# Minibinder substitutions against L-2,4-diaminobutyric acid acetyltransferase

The target was L-2,4-diaminobutyric acid acetyltransferase from Gammaproteobacteria, an enzyme of ectoine biosynthesis. Its site comprised a stretch of β-strand, a neighboring helix and nearby loops.

Target sequence: MSQHRDFILRPPVMEDAARMWRFVIDSKTLDPNSPYCYLVLCRHFTDTCVIAEAENALAGFIAGYRPPGAQNTVVVWQMGTGAPHRRRGLGLAMLGELLRREECREVSYLEATVTPSNPASRAMLTALARELKADYVASTGFEASLFPKERPHEPERLFRIGPFPRVL

Starting binder, 68 residues: MKKEFKFKGDDPMAEAVFNLIDFLEANGLTEEEAYKLLEEYSKITDKEEKESFLKALKKVAEEVAKKQ

Predicted structure:
């Protein structure tokens, strides 16, 4: 029997916002946002967000959007997998689900930023590029100097994967 | 000046190079220096030259780790 059927991948509903917020707080590795941030995502960005469930618990999520001025691009601005489910299969499965969305039918590029202290996220993106048979560009995203000096933050390096054909 | 560095999706050494540069950036390498190393790597097409770059970068990382 396949272990892949243990995960349900779906768009969020409003009730997922608190679960996403708590997931981020409990992770201690993802940048925290207000609970209000996740309510906005679940209200207006459901088509570019992914909820992963295992045994009725939140196993991971993707928060993403298509930039208004770049319809061929989807941005993954936050993604997490729970510690019990940290296998490269869940992250790639969520990214595949995102790219198969009707909202993403015109998407041929995926972007995300990654800090130097987060090699797991970078490894996920390069694994996606390999699976899509696509090249990628690494570039300056947000330099550390752009963040408030009162709240120092690592630079965010931009990764842009593509072009790739429509994922079916 | 635009700072973009292109990578093949199937380059097996790129992940190791990124890991070492990330370690160095966490241990004193500047943001600008990290991007310069990425630029240098991205211009290498020969496999043996890529391997030499990785080997040299590993030695630098080992020296930095010893000072901790």
């Amino acid at each position: 029997m396949s272990q892949h059927r243990d995960f349900i991948l779906r768009p969020p509903v409003m009730e997922d916002a608190a679960r996403m917020w708590r997931f981020v707080i409990d992770s201690k590795t993802l940048d925290p946002n207000s609970p209000y941030c996740y309510l906005v995502l679940c209200r207006h960005f459901t088509d570019t967000c992914v909820i992963a469930e295992a045994e009725n618990a939140l196993a991971g999520f993707i928060a993403g959007y298509r930039p208004p001025g770049a319809q061929n691009t989807v941005v993954v601005w936050q993604m997490g997998t729970g510690a019990p489910h940290r296998r490269r299969g869940l992250g790639l499965a969520m990214l595949g689900e995102l790219l198969r969305r009707e909202e993403c039918r015109e998407v041929s590029y995926l972007e995300a930023t990654v800090t130097p202290s987060n090699p797991a996220s970078r490894a996920m993106l390069t694994a996606l590029a390999r699976e899509l048979k696509a090249d990628y560009v690494a570039s300056t995203g947000f330099e550390a100097s752009l963040f408030p000096k009162e709240r120092p933050h690592e630079p965010e390096r931009l990764f842009r994967i593509g072009p790739f054909p429509r994922v079916l | 000046m635009k700072k973009e560095f292109k990578f093949k999706g199937d380059d097996p050494m790129a992940e190791a190079v990124f890991n070492l540069i990330d370690f160095l950036e966490a241990n004193g390498l500047t943001e600008e220096e990290a991007y310069k190393l990425l630029e240098e790597y991205s211009k290498i097409t020969d496999k043996e030259e890529k391997e030499s770059f990785l080997k040299a970068l590993k030695k630098v990382a080992e020296e930095v780790a010893k000072k901790q």

The binder's strand paired with target Y136 and A138, its first helix lay against target R122, and its second helix approached target T140 and R157. All structures and outcomes here were computed, and none was tested by experiment. Each variant was built from and compared with the reference, the best design up to that point.

## F to A at position 5

Changing F to A at position 5 of the binder's strand was predicted to stabilize the complex greatly. Both residues made a backbone hydrogen bond with target A138, and the ring had made no contact of its own. Binder K3 and E31 gained hydrogen bonds to target T140, so removing the bulk may have let the strand settle further along its partner. This variant became the reference.

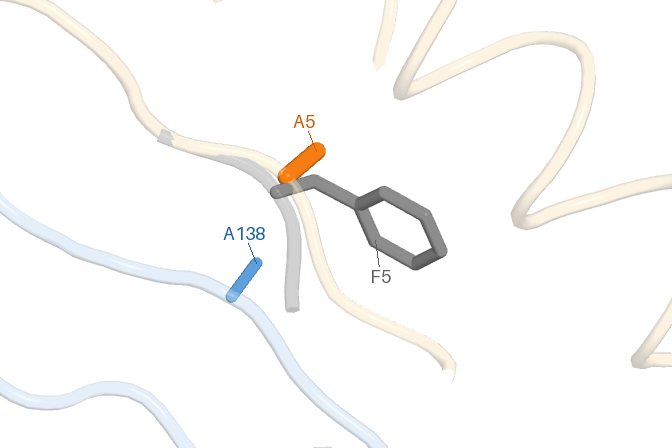
F to A at position 5 beside target A138, with the old side chain gray, the new one orange and target residues blue. Each close-up shows one of several predicted models, with close polar atoms joined by dashes; only those that persist from model to model count as bonds in the text.

## L to T at position 38

The calculation strongly disfavored L to T at position 38, in the second helix. Leucine had only grazed target R157, and threonine made no consistent contact. The binder shifted, and its E31 and Y35 lost hydrogen bonds to the target. Leucine may have mattered mainly for supporting the helix, a job that short, β-branched threonine does poorly.

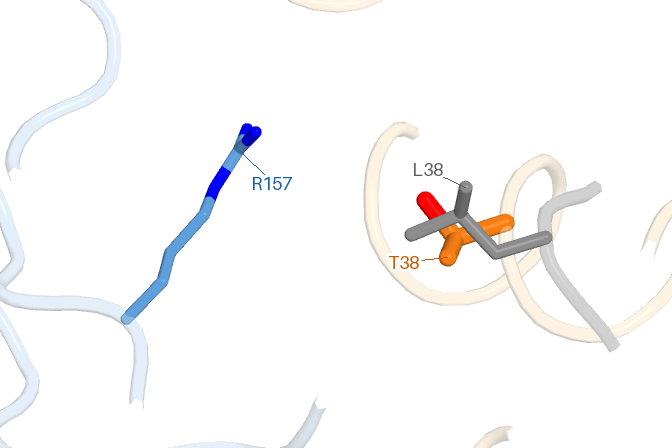
L to T at position 38, with target R157.

## A to P at position 5

Replacing A with P at position 5 was expected to hurt considerably. The backbone bond to target A138 survived, but the one between binder K3 and target T140 disappeared. Proline lacks an amide hydrogen and restricts the backbone, which probably disturbed the strand pairing.

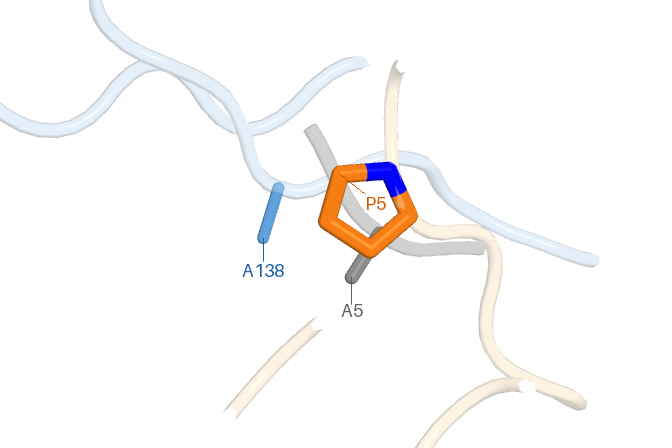
A to P at position 5, with target A138.

## K to Y at position 8

K to Y at position 8, in the loop after the strand, was expected to reduce affinity. Lysine had formed a salt bridge with target D135, whereas tyrosine only brushed D135 and Y136. Binder G9 also lost its backbone bond to target A134, suggesting that the charge pair had helped hold the loop down.

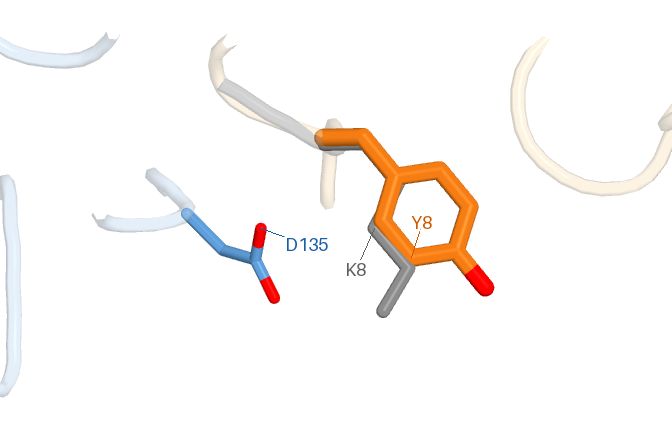
K to Y at position 8, with target D135.

## F to L at position 7

Exchanging F for L at position 7 was predicted to be harmless, though no improvement. Leucine kept both the backbone bond and the packing with target Y136, although binder G9 lost its bond to target A134. An aliphatic side chain apparently served about as well as a ring. The reference kept F7.

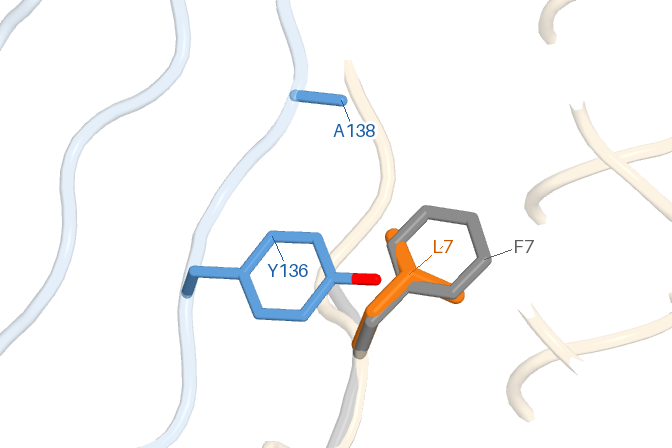
F to L at position 7, with target Y136 and A138.

## Y to R at position 35

Y to R at position 35, in the second helix, was predicted to be very harmful. Tyrosine had rested against target A138, S139 and R157, with hydrogen bonds to R157 and the backbone of S139 and T140. With arginine, the binder could not be placed reliably. Repulsion from target R157 was a plausible cause.

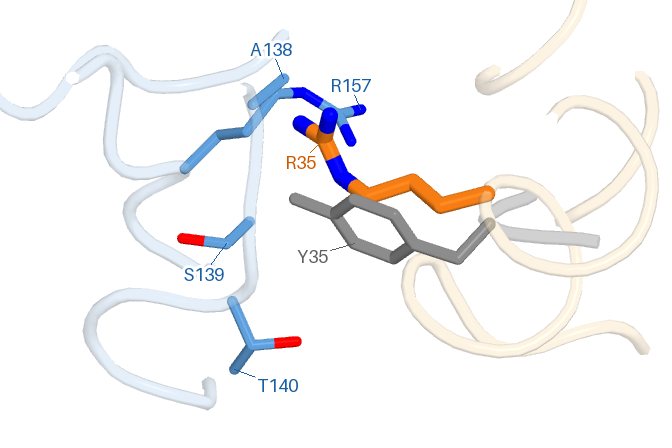
Y to R at position 35, overlaid on the earlier pose, with target A138, S139, T140 and R157.

## K to V at position 3 and G to P at position 9

Together, K to V at position 3 and G to P at position 9 were expected to enhance affinity. Valine gave up lysine's backbone bond to target T140 and touched the strand only lightly. Proline traded glycine's backbone bonds to target A134 and D135 for packing against A129, R130, K133, A134 and D135. Its ring may have filled the corner between the target's helix and strand while stiffening the binder's loop, but neither substitution was tested alone. Both entered the reference.

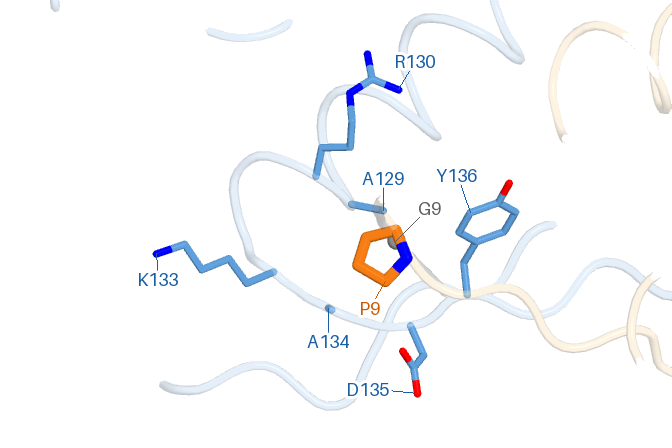
G to P at position 9, with target A129, R130, K133, A134, D135 and Y136.

## V to L at position 3 and D to F at position 22

Combining V to L at position 3 with D to F at position 22 was predicted to destabilize the complex severely. Leucine restored backbone bonding to target T140. In the first helix, phenylalanine lay against target P116 and R122 but could not replace aspartate's salt bridges to R122 and R157. Binder E15 also lost its bridge to R122, while E31 gained one to R157. Losing the acid between two arginines seemed the likelier cause, though the substitutions were not separated.

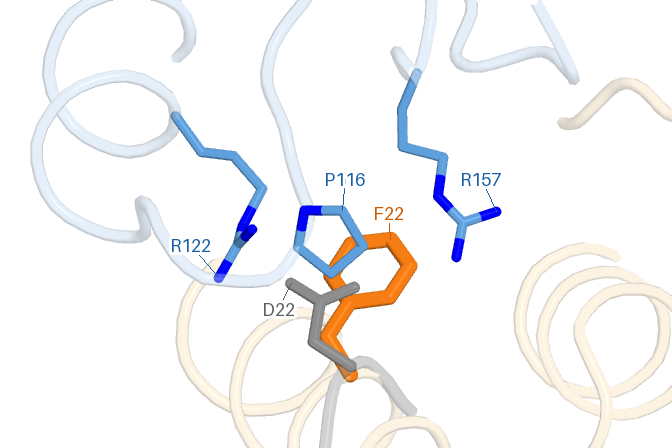
D to F at position 22, with target P116, R122 and R157.

## P to S at position 9

P to S at position 9 was expected to hurt badly. Proline had nestled against the end of the target's helix and the following loop, and with serine no dependable binding mode emerged. Serine offers neither proline's nonpolar ring nor the backbone freedom of the earlier glycine, which might explain why it fared so poorly.

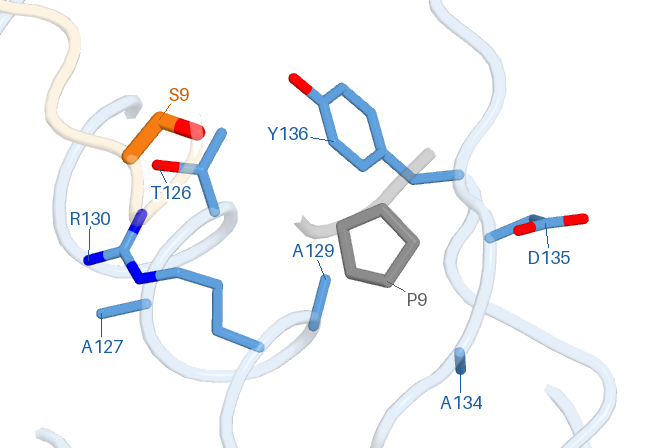
P to S at position 9, overlaid on the earlier pose, with target residues including A129, R130, A134 and D135.

## E to K at position 31

The calculation heavily disfavored E to K at position 31, in the second helix. Glutamate had contacted target E143 and P155 and accepted a hydrogen bond from the backbone of A144. Lysine formed a salt bridge with E143 but lost the other two contacts, and binder L38 left target R157. The backbone bond, which lysine's amine cannot accept, may have been worth more than the new charge pair.

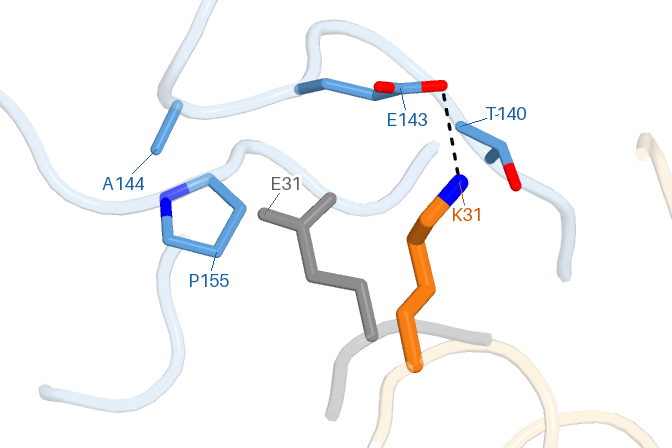
E to K at position 31, with target T140, E143, A144 and P155.

## F to L at position 18 and Y to F at position 35

A large loss of affinity was expected from F to L at position 18 with Y to F at position 35. In the first helix, leucine kept phenylalanine's contacts with target R122, Y136 and F159 but no longer reached A138. At position 35, phenylalanine still packed against the target but lacked tyrosine's hydrogen bond to the S139 backbone. A less well filled hydrophobic patch could have been responsible, but the pairing left the blame unresolved.

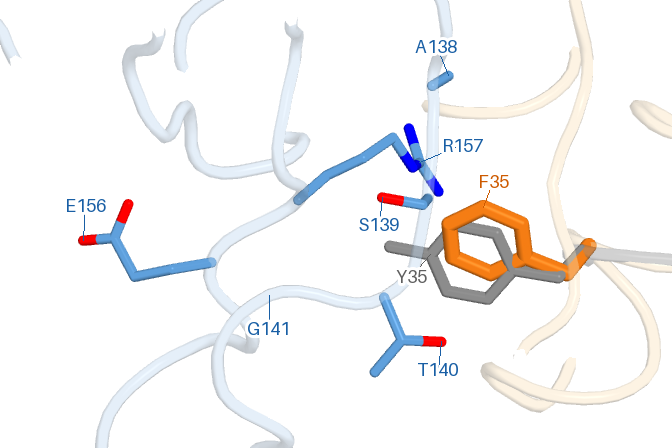
Y to F at position 35, with target residues including A138, S139, T140 and R157.

## F to K at position 7

Substituting F to K at position 7 was predicted to be highly destabilizing. Phenylalanine had bonded to and packed against target Y136, while the lysine variant yielded no trustworthy complex. Since leucine had been tolerated, the position probably required a nonpolar side chain.

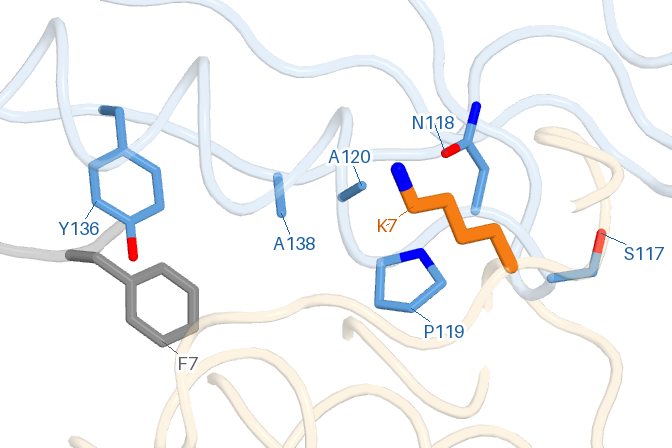
F to K at position 7, overlaid on the earlier pose, with target residues including P119, Y136 and A138.

## K to W at position 6 and E to N at position 31

The variant carrying K to W at position 6 and E to N at position 31 was strongly disfavored by the calculation. In the reference, K6 had leaned on target V137 and E31 had bonded to the A144 backbone. The variant's placement was too uncertain to assign contacts. Tryptophan may have crowded the strand, or the shorter asparagine may have fallen short of A144.

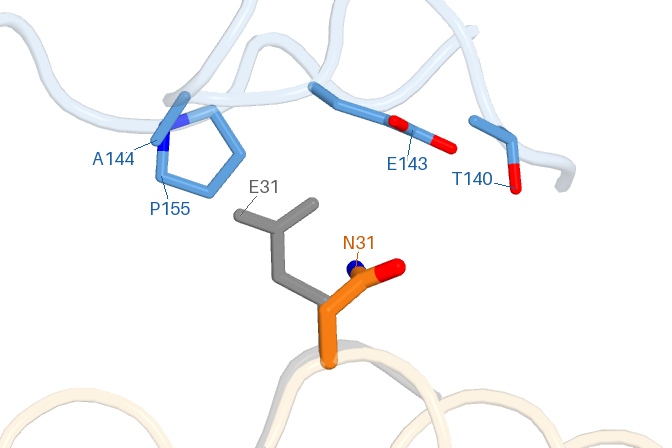
E to N at position 31, overlaid on the earlier pose, with target T140, E143, A144 and P155.

## Y to E at position 35

Y to E at position 35 was expected to reduce affinity. Glutamate hydrogen-bonded to target T140 but lost tyrosine's packing on S139, T140 and R157 and its bond to the S139 backbone. No salt bridge formed with R157. Given the arginine result, this spot appeared ill suited to either charge.

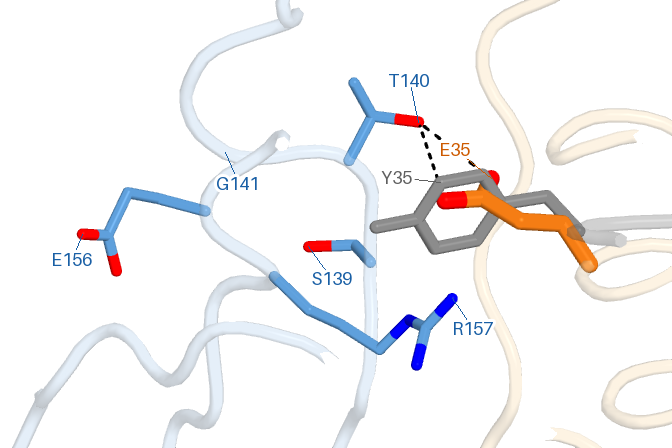
Y to E at position 35, with target residues including S139, T140 and R157.

## E to I at position 25

Predicted affinity stayed about level with E to I at position 25, in the first helix. Glutamate's salt bridge with target R157 gave way to isoleucine packing on P116, and binder M1 and V3 gained backbone bonds to target T140. These gains may have offset the loss, particularly as binder D22 still paired with R157. The reference kept E25.

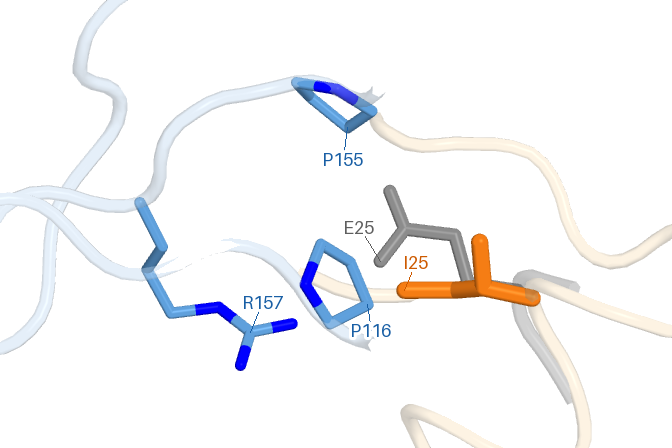
E to I at position 25, with target P116, P155 and R157.

## Y to M at position 35

Changing Y to M at position 35 was expected to help. Methionine touched only target S139, giving up tyrosine's hydrogen bond and its packing on T140 and R157. The contacts did not explain the gain, though a flexible, uncharged side chain may have fitted more easily. This variant became the reference.

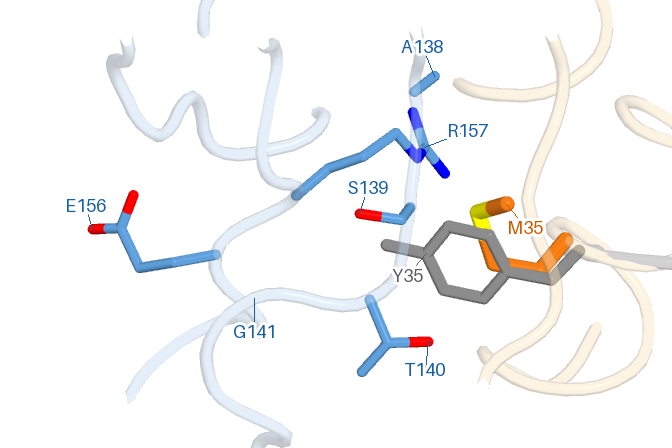
Y to M at position 35, with target residues including S139, T140 and R157.

## The resulting design

The best design carried K to V at position 3, F to A at position 5, G to P at position 9 and Y to M at position 35. Its interface was modelled with confidence, and the calculation strongly favored it over the start.

Final sequence: MKVEAKFKPDDPMAEAVFNLIDFLEANGLTEEEAMKLLEEYSKITDKEEKESFLKALKKVAEEVAKKQ

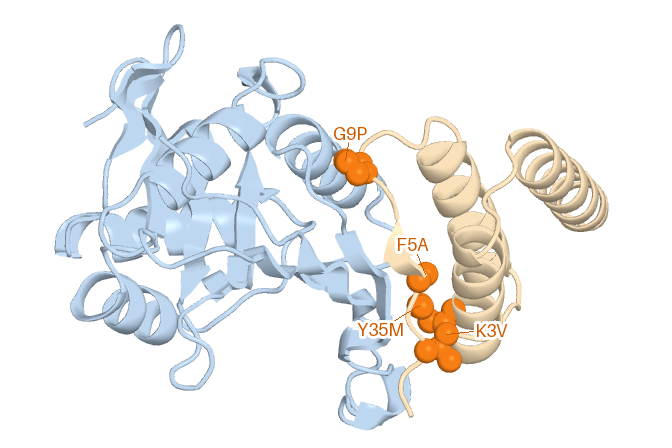
The final complex, with the target pale blue, the binder pale orange and side chains that differ from the start as orange spheres.

## What the target wanted

The predictions favored a binder strand paired with target Y136 and A138, with alanine at position 5 and a nonpolar residue, F or L, at position 7. In the following loop, they favored lysine at position 8 beside target D135 and proline at position 9 against the end of the target's helix.

In the first helix, binder F18 covered the patch around target Y136, A138 and F159, and D22 bridged target R122 and R157. Both seemed worth keeping, although each was changed only alongside another substitution. Position 25 accepted glutamate or isoleucine. In the second helix, the predictions favored glutamate at position 31 near the target A144 backbone, methionine at position 35 and leucine at position 38.

The calculation argued against proline at position 5, lysine at 7 or 31, tyrosine at 8, serine at 9, either charge at 35 and threonine at 38.